# Designing a nanobody against a Hemerythrin-like domain-containing protein

Target, the Hemerythrin-like domain-containing protein from Bacteroidota: MAKKLINWTERYSVFYDEIDKQHKKLIDMINELYDSFSNGKANEVLEEILLRMIKYTDYHFKTEEKYFAKYSFSDEKAHIKEHEEFVLEVSKFYDDFKKKNLNLSYEVMNFLRTWLLKHILGSDKKYTNEFKLKNIKEL

Starting nanobody, numbered sequentially along the chain: QVQLQESGGGLVQAGGSLRLSCAASGSDIAYASAGWYRQAPGKQREFVAISLYKSTIYAGSVKGRFTISRDNAKNTVYLQMNSLEPEDTAVYYCNVSDGGRDYWGQGTQVTVSA

This is the structural model for those sequences.
């Protein structure tokens, strides 16, 4: 059975289907990394999953930042700063992972879970609530 | 549709340098992740470098020797390879990740002689 770190619930929805779909994809990638790590998969397998997750995270953040500019999100700078700090942290984790510091994998998994859920429930809902008030029906 | 054309491969002596180019069409690389992978004979394809929006990531084996860069006006990503070693011999593939999908070039051969 696949081990899941995060189970999607509707409370994570941010109203817009495109963004919810991308959040679900990120959750799937985090769950894939967690399952593979928990089953003792080789570092080459874990690295491949991590790189795919990083690339998709970059795509996801660019999607949101495009809409911040398009619809003049009032807290755009603070939100982009959160995105930049996350990418920096994951890049530092990748460097540590390549130095064979395997024990950080459980700490990193907790970081990814906590960061993503806090970001979705806080910062992401802040912009999607603002967009709803601006009568933006879909993204 | 996304198309990637690699160039710049060839034969070089150990310690030499090469610059690979990947020209993209059908995707604006300013808004995509672009990078390089390689596959040596008898080995699996391995990660080399990727340029993200505001950061870069390198494989440990090339860090300090290889530099990835972009020219968004030409829709092109580059890999500057310095201090080449025989172990760098491989087919190098351009990768662009756009919309959650990966696109690949056909590859360019790099051969580093002792």
């Amino acid at each position: 059975m696949a081990k899941k770190l995060i189970n999607w619930t509707e409370r994570y929805s941010v109203f817009y289907d495109e963004i919810d779909k991308q959040h679900k994809k990120l959750i799937d990638m985090i769950n894939e990394l967690y399952d593979s790590f928990s089953n003792g998969k080789a570092n080459e397998v874990l690295e491949e999953i991590l790189l795919r997750m990083i690339k998709y995270t970059d795509y996801h953040f660019k999607t949101e930042e495009k809409y911040f500019a398009k619809y003049s999100f009032s807290d755009e700078k603070a939100h982009i700063k959160e995105h930049e700090e996350f990418v920096l942290e994951v890049s530092k984790f990748y460097d540590d992972f390549k130095k064979k510091n395997l024990n950080l994998s459980y700490e990193v998994m907790n970081f990814l879970r906590t960061w993503l859920l806090k970001h979705i429930l806080g910062s992401d809902k802040k912009y999607t609530n603002e967009f709803k008030l601006k009568n933006i029906k879909e993204l | 549709q996304v198309q990637l054309q690699e160039s710049g491969g060839g034969l070089v002596q150990a310690g030499g340098s090469l610059r690979l180019s990947c020209a993209a069409s059908g995707s604006d690389i300013a808004y995509a992740s672009a990078g390089w992978y390689r596959q040596a004979p008898g080995k699996q394809r391995e990660f080399v470098a990727i340029s993200l929006y505001k950061s870069t990531i390198y494989a440990g084996s090339v860090k300090g020797r290889f530099t990835i860069s972009r020219d968004n006006a030409k829709n092109t990503v580059y890999l500057q390879m310095n201090s080449l070693e025989p172990e760098d011999t491989a087919v190098y593939y351009c990768n662009v990740s756009d919309g959650g999908r990966d696109y690949w070039g056909q590859g360019t051969q790099v051969t580093v002689s002792a």

Everything said here about binding, contacts and structure was inferred by computation; none of it was observed in an experiment.

## Ala32→Gln + Ser33→Tyr + Gly99→Leu

The first variant changed two CDR1 residues and one in CDR3. In the starting design, the binder's Ala32 made slight contact with the target's Lys62, Ser33 hydrogen-bonded to the target's Asp58, and Gly99 lay near the target's Tyr59. All three mutations introduced larger side chains.

The variant was predicted to bind far worse, and the starting design remained the incumbent. The model could not settle on a placement against the target, so no new contacts can be read. Added bulk in a close-fitting region is a possible reason, but the three mutations were not separated.

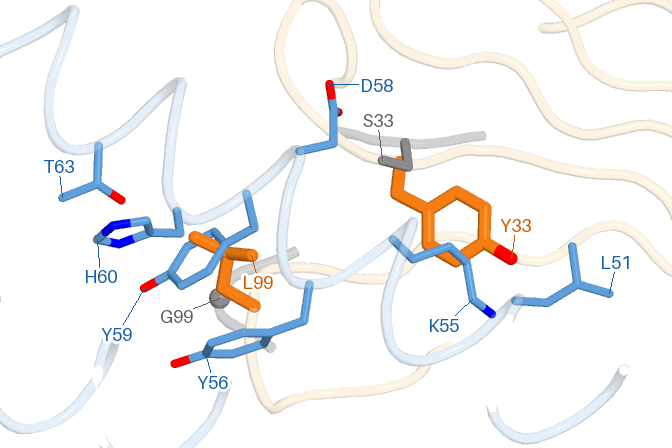
Ser33→Tyr and Gly99→Leu laid onto the earlier design's pose, with old side chains in gray, new ones in orange and target residues, including Lys55, Asp58 and Tyr59, in blue. Dashes in these pictures mark polar contacts in a single prediction; some don't hold up in repeat predictions, and the text doesn't count them.

## Asn95→Asp + Gly99→Asn + Asp102→Tyr

This variant altered three CDR3 positions. The binder's Asn95 hydrogen-bonded to the target's Lys55, and Asp102 formed a salt bridge with that same lysine. Gly99 again made only slight contact with the target's Tyr59.

By the score, the variant was far inferior to the incumbent, which was kept. Again the predicted placement was too uncertain to give reliable contacts. Tyrosine cannot supply the negative charge that Asp102 offered Lys55, which may have contributed, although the other two mutations could also have mattered.

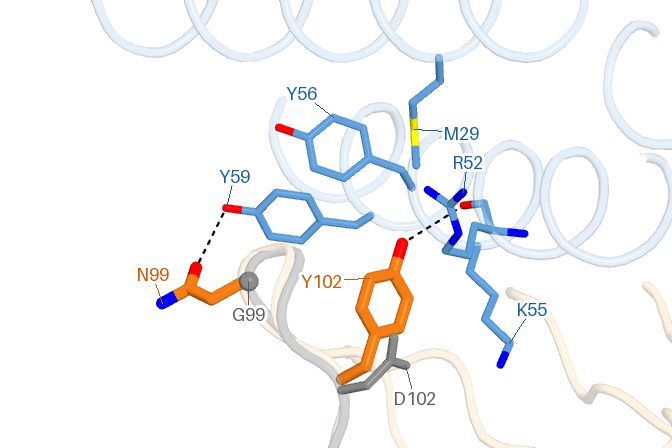
Asp102→Tyr and Gly99→Asn, shown with the target's Met29, Arg52, Lys55, Tyr56 and Tyr59.

## Leu52→Asn + Tyr58→Ile + Gly100→Gln

Here two mutations fell in CDR2 and one in CDR3. The binder's Leu52 packed against the target's Ile54 and Asp58. Tyr58 had a marginal contact with the target's Tyr94, while Gly100 sat near the target's Tyr56 and Tyr59.

The variant was expected to be a weaker binder, and the incumbent stayed in place. Asn52 kept its packing on Asp58 but lost Ile54; Ile58 had no lasting contact, and Gln100 lay near the target's Lys21 and Tyr59. Elsewhere, the binder's Tyr31 packed on Lys62 and the backbone of Lys54 hydrogen-bonded to Asp58, yet these additions did not rescue the score. A polar side chain suits Ile54 less well than leucine does, a plausible but unisolated reason.

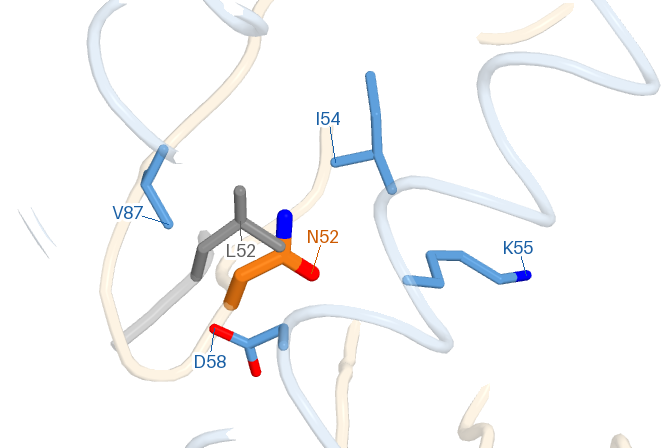
Leu52→Asn, shown with the target's Ile54, Lys55, Asp58 and Val87.

## Asp102→Glu

This single mutation returned to CDR3. The binder's Asp102 held a salt bridge with the target's Lys55, and glutamate offered the same charge on a side chain one carbon longer.

The mutation was predicted to be beneficial, and Glu102 was carried forward in a new incumbent. The salt bridge with Lys55 remained, so the listed contacts do not themselves explain the gain. The longer reach may have allowed a more favorable pairing.

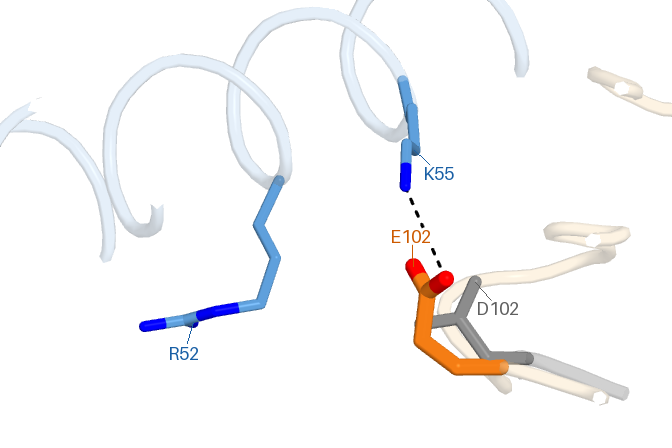
Asp102→Glu, shown with the target's Arg52 and Lys55.

## Ser55→Ile + Ile57→Asp + Tyr58→Phe

Three neighboring CDR2 residues changed together. The binder's Ser55 lay at the edge of the target's Val87, Ile57 packed on the target's Ile54 and Tyr94, and Tyr58 made slight contact with Tyr94.

The combination was predicted to be strongly deleterious and was not carried forward. It had no dependable placement on the target, leaving the new contacts unknown. Putting a negative charge at position 57, where a hydrophobic side chain had packed, is a likely contributor, but its effect was not isolated.

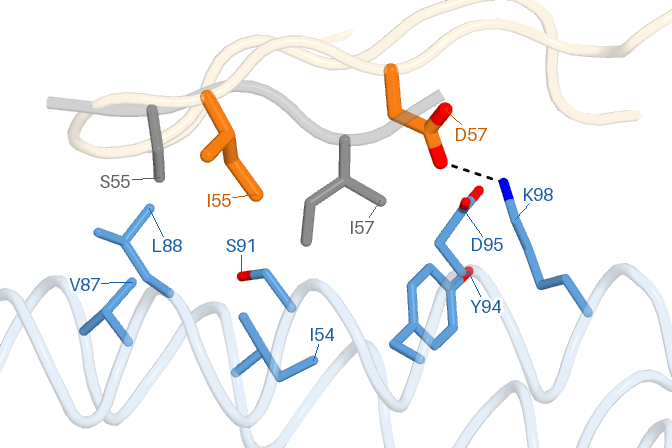
Ile57→Asp and Ser55→Ile, shown with target residues including Ile54, Val87, Ser91 and Tyr94.

## Ile57→Leu

The same CDR2 position was then tested alone. The binder's Ile57 packed on the target's Ile54 and Tyr94, and leucine preserved both its hydrophobic character and its approximate size.

The mutation was predicted to be neutral, so the incumbent kept isoleucine. Leu57 retained both contacts and also packed on the target's Ser91. The similarity of the two side chains probably accounts for the similar result.

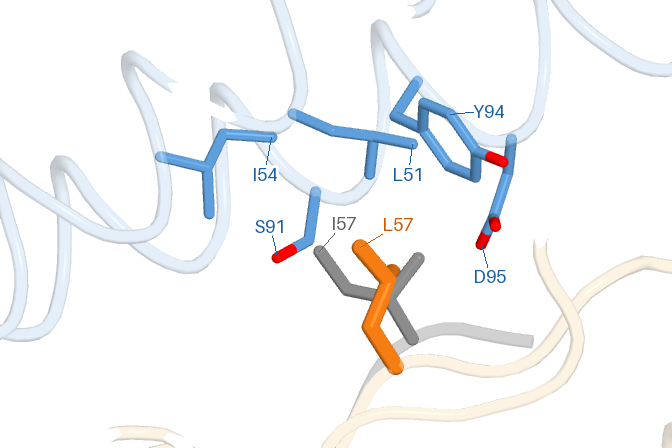
Ile57→Leu, shown with the target's Leu51, Ile54, Ser91, Tyr94 and Asp95.

## Tyr58→Gln

Another single mutation replaced an aromatic CDR2 residue with a polar one. The binder's Tyr58 made only a marginal contact with the target's Tyr94.

Little changed by the score, and Tyr58 was retained. Gln58 made a similarly slight contact with Tyr94. The position's limited involvement in the interface likely explains its tolerance.

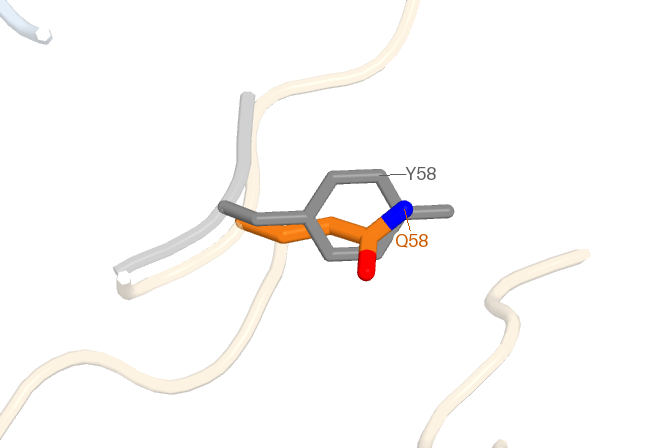
Tyr58→Gln, with no target residue close enough to be drawn.

## Lys54→Pro + Ile57→Phe

This variant paired two CDR2 mutations. The binder's Lys54 formed a salt bridge with the target's Glu84, and Ile57 packed on the target's Ile54 and Tyr94.

It was expected to be a much weaker binder than the incumbent, which remained unchanged. Pro54 had no lasting target contact, whereas Phe57 packed on Ile54, Ser91 and Tyr94. The binder's Leu52 gained a backbone hydrogen bond to Lys62, but Tyr53 lost its backbone hydrogen bond to Asp58 and its packing on Lys62. Loss of the positive charge facing Glu84 is a reasonable partial explanation; the effect of Phe57 cannot be separated.

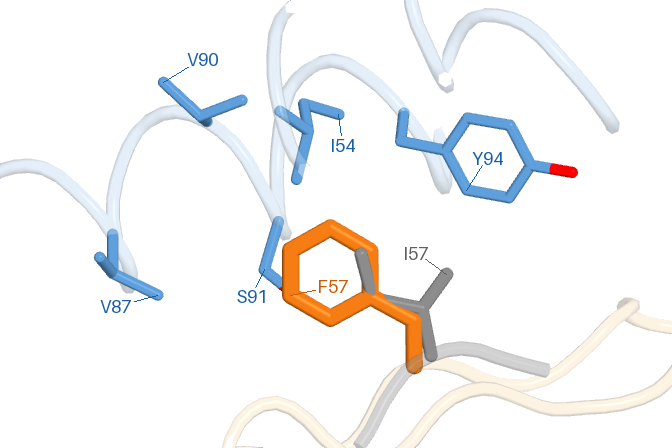
Ile57→Phe, shown with the target's Ile54, Val87, Val90, Ser91 and Tyr94.

## Tyr31→Ala + Ser33→Asp

Two CDR1 mutations were combined here. In the incumbent, the binder's Tyr31 made slight contact with the target's Lys62, and Ser33 packed on the target's Lys55.

The score placed this variant far below the incumbent, and neither mutation was kept. Ala31 made a backbone hydrogen bond to Lys62, while Asp33 packed on Asp58, bringing two negative charges close together. Their repulsion is a likely contributor, though the loss of Tyr31's side chain may also have had an effect.

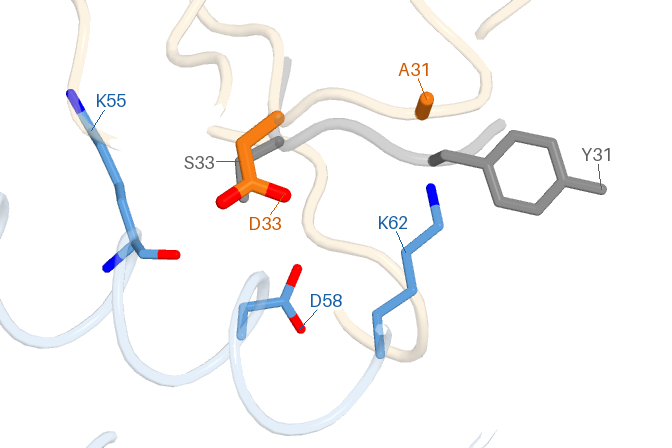
Ser33→Asp and Tyr31→Ala, shown with the target's Lys55, Asp58 and Lys62.

## Tyr53→Gln + Asp98→Leu

One mutation lay in CDR2 and the other in CDR3. The binder's Tyr53 made a backbone hydrogen bond to the target's Asp58 and packed on the target's Lys62. Asp98 had no lasting contact with the target.

The pair was predicted to bind better and became the incumbent, carrying both Gln53 and Leu98 forward. Gln53 preserved the contacts of Tyr53, while Leu98 packed on the target's Tyr59. That new hydrophobic contact may account for some of the improvement, but the two mutations were not tested separately.

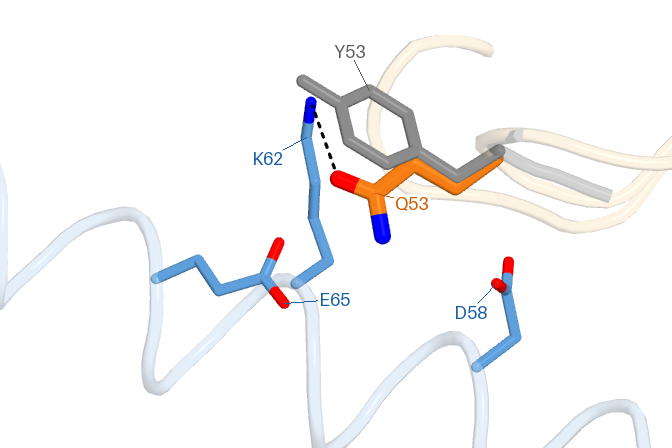
Tyr53→Gln, shown with the target's Asp58, Lys62 and Glu65.

## Tyr31→Phe + Gly99→Ser

This variant made small changes in CDR1 and CDR3. The binder's Tyr31 packed on the target's Lys62, and Gly99 lay close to the target's Tyr56 and Tyr59.

The variant scored about level with the incumbent and was not carried forward. Phe31 packed on Tyr59, Lys62 and Lys66, and Ser99 packed on Tyr59. Why these broader contacts brought no predicted gain is not clear from the contacts alone.

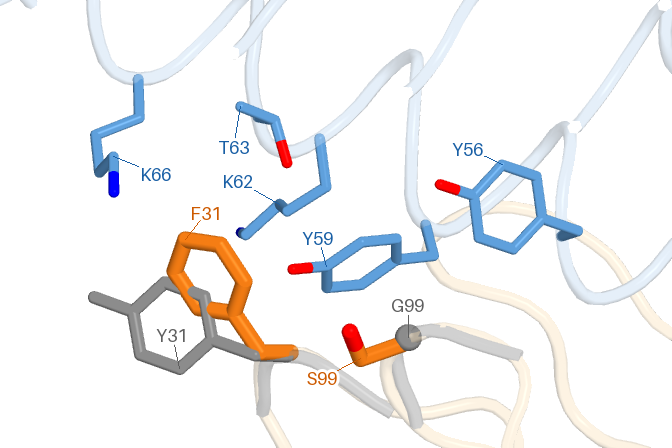
Tyr31→Phe and Gly99→Ser, shown with the target's Tyr56, Tyr59, Lys62, Thr63 and Lys66.

## Gln53→Lys + Lys54→His + Ser55→Gly

Three consecutive CDR2 residues were changed. The binder's Gln53 made a backbone hydrogen bond to the target's Asp58 and packed on Lys62. Lys54 formed salt bridges with the target's Glu65 and Glu84, also packing on Glu84, and Ser55 made slight contact with Val87.

This variant was superior by the score, and all three mutations entered the incumbent. Lys53 kept the earlier contacts and added packing and a salt bridge with Glu65. His54 hydrogen-bonded to Glu65 and packed on Glu65, His83, Glu84 and Val87, while Gly55 remained near Val87. In CDR1, Tyr31 shifted its packing from Lys62 to Lys66, the backbone of Ala32 hydrogen-bonded to Lys62, and the side chain of Ser33 hydrogen-bonded to the backbone of Lys55. The positive charge of Lys53 beside Glu65 probably helped, but no single mutation can be credited.

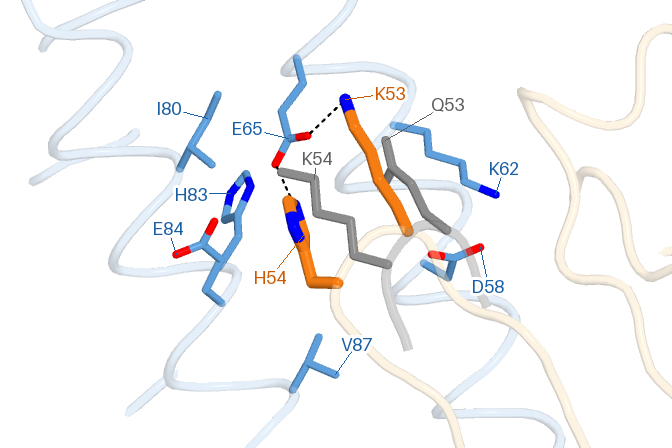
Lys54→His and Gln53→Lys, shown with target residues including Asp58, Lys62, Glu65, His83, Glu84 and Val87.

## Leu52→Met + Gly55→Phe + Gly99→Lys

Larger side chains replaced two glycines, alongside a hydrophobic exchange in CDR2. The binder's Leu52 packed on the target's Ile54 and Asp58, Gly55 touched the edge of Val87, and Gly99 lay near Tyr56 and Tyr59.

The combination was predicted to bind far worse, leaving the incumbent unchanged. Met52 kept both of leucine's contacts, Phe55 packed on Val87, and Lys99 packed on Tyr59. Tyr31 gained a backbone hydrogen bond to Lys62, but the one from Ala30 disappeared, as did the packing of Lys53 on Glu65 and of His54 on His83. The bulk added at the glycines may have disturbed these neighbors, but the responsible mutation was not identified.

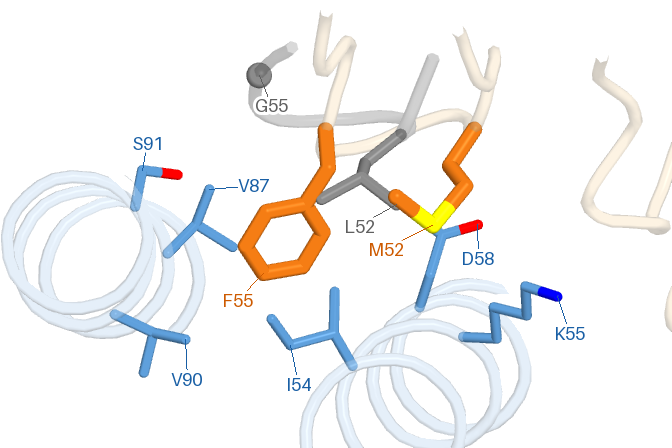
Leu52→Met and Gly55→Phe, shown with target residues including Ile54, Asp58, Val87 and Ser91.

## Ile29→Leu

This CDR1 mutation exchanged one hydrophobic residue for another of similar size. The binder's Ile29 made only slight contact with the target's Lys62.

It was predicted to be neutral, and Ile29 was retained. Leu29 made the same slight contact, consistent with a conservative change at a peripheral position.

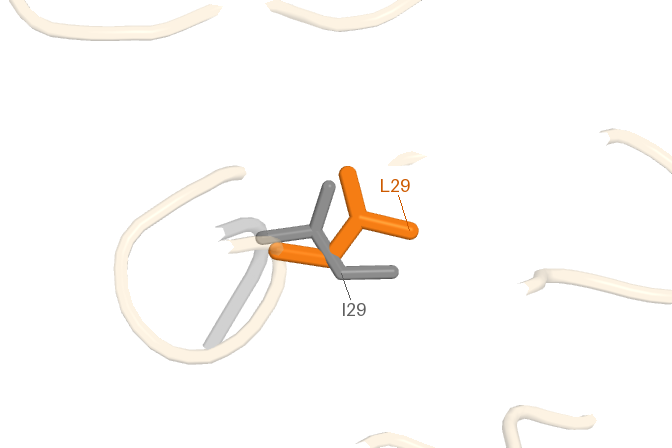
Ile29→Leu, with no target residue close enough to be drawn.

## Ala30→Glu + Tyr31→Asp + Gly100→Asp

Three acidic residues were introduced across CDR1 and CDR3. The binder's Ala30 made a backbone hydrogen bond to the target's Lys62, Tyr31 packed on Lys66, and Gly100 lay near Tyr56.

The variant was about equal to the incumbent, which was retained. Glu30 preserved the backbone hydrogen bond, while Asp31 and Asp100 formed salt bridges with the target's Lys66 and Lys25, respectively. The contacts do not show why these added charge pairs failed to improve the score.

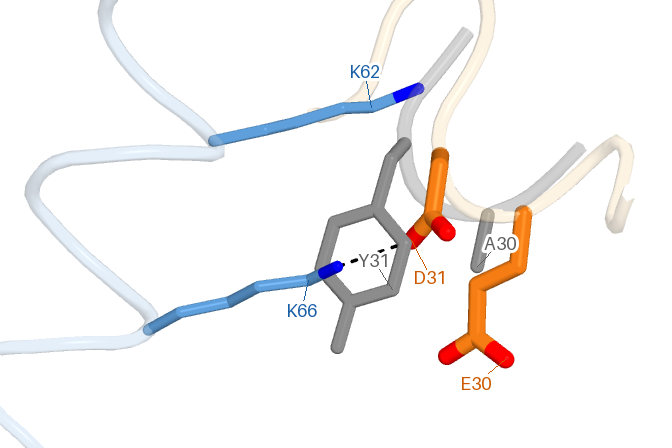
Tyr31→Asp and Ala30→Glu, shown with the target's Lys62 and Lys66.

## Final design

The best design overall was the incumbent established by Gln53→Lys + Lys54→His + Ser55→Gly, which also carried Leu98 and Glu102. It was predicted to bind far better than the starting nanobody, with a confidently modelled interface.

Final nanobody: QVQLQESGGGLVQAGGSLRLSCAASGSDIAYASAGWYRQAPGKQREFVAISLKHGTIYAGSVKGRFTISRDNAKNTVYLQMNSLEPEDTAVYYCNVSLGGREYWGQGTQVTVSA

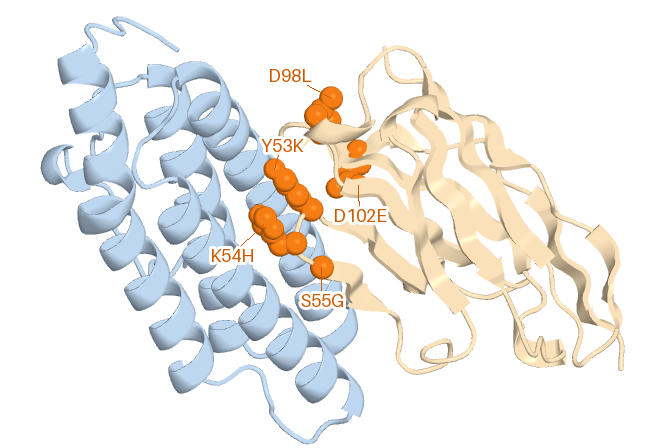
The whole final complex, with the target in pale blue, the binder in pale orange and the side chains that differ from the start as orange spheres.

## What this target wants from a binder

The predictions favor a hydrophobic center in CDR2, flanked by charged and polar contacts. Binder positions 52 and 57 face the target's Ile54, with Tyr94 also near position 57. Leucine served at 52, and isoleucine or leucine at 57. Asparagine at 52 and aspartate at 57 appeared only in weaker combinations, so avoiding them is sensible but not proven.

Around that center, the target's Glu65 and Glu84 favor basic or hydrogen-bonding side chains at positions 53 and 54; lysine and histidine were the best pair found. Proline at 54 lost contact in a much weaker variant. On the CDR3 side, Lys55 favors an acidic residue at 102, and glutamate over aspartate is the clearest single-mutation gain. Leucine at 98 gives Tyr59 a hydrophobic partner, although its benefit was not isolated.

Serine at 33 suits the space near Lys55 and Asp58. Tyrosine and aspartate there both occurred in much weaker combinations, and aspartate placed like charges together. Glycine remains the cautious choice at 55 and 99: larger residues often accompanied large predicted losses, though serine at 99 was tolerated in a neutral pair. Positions 29 and 58 offer little leverage, since the single mutations tested there changed almost nothing.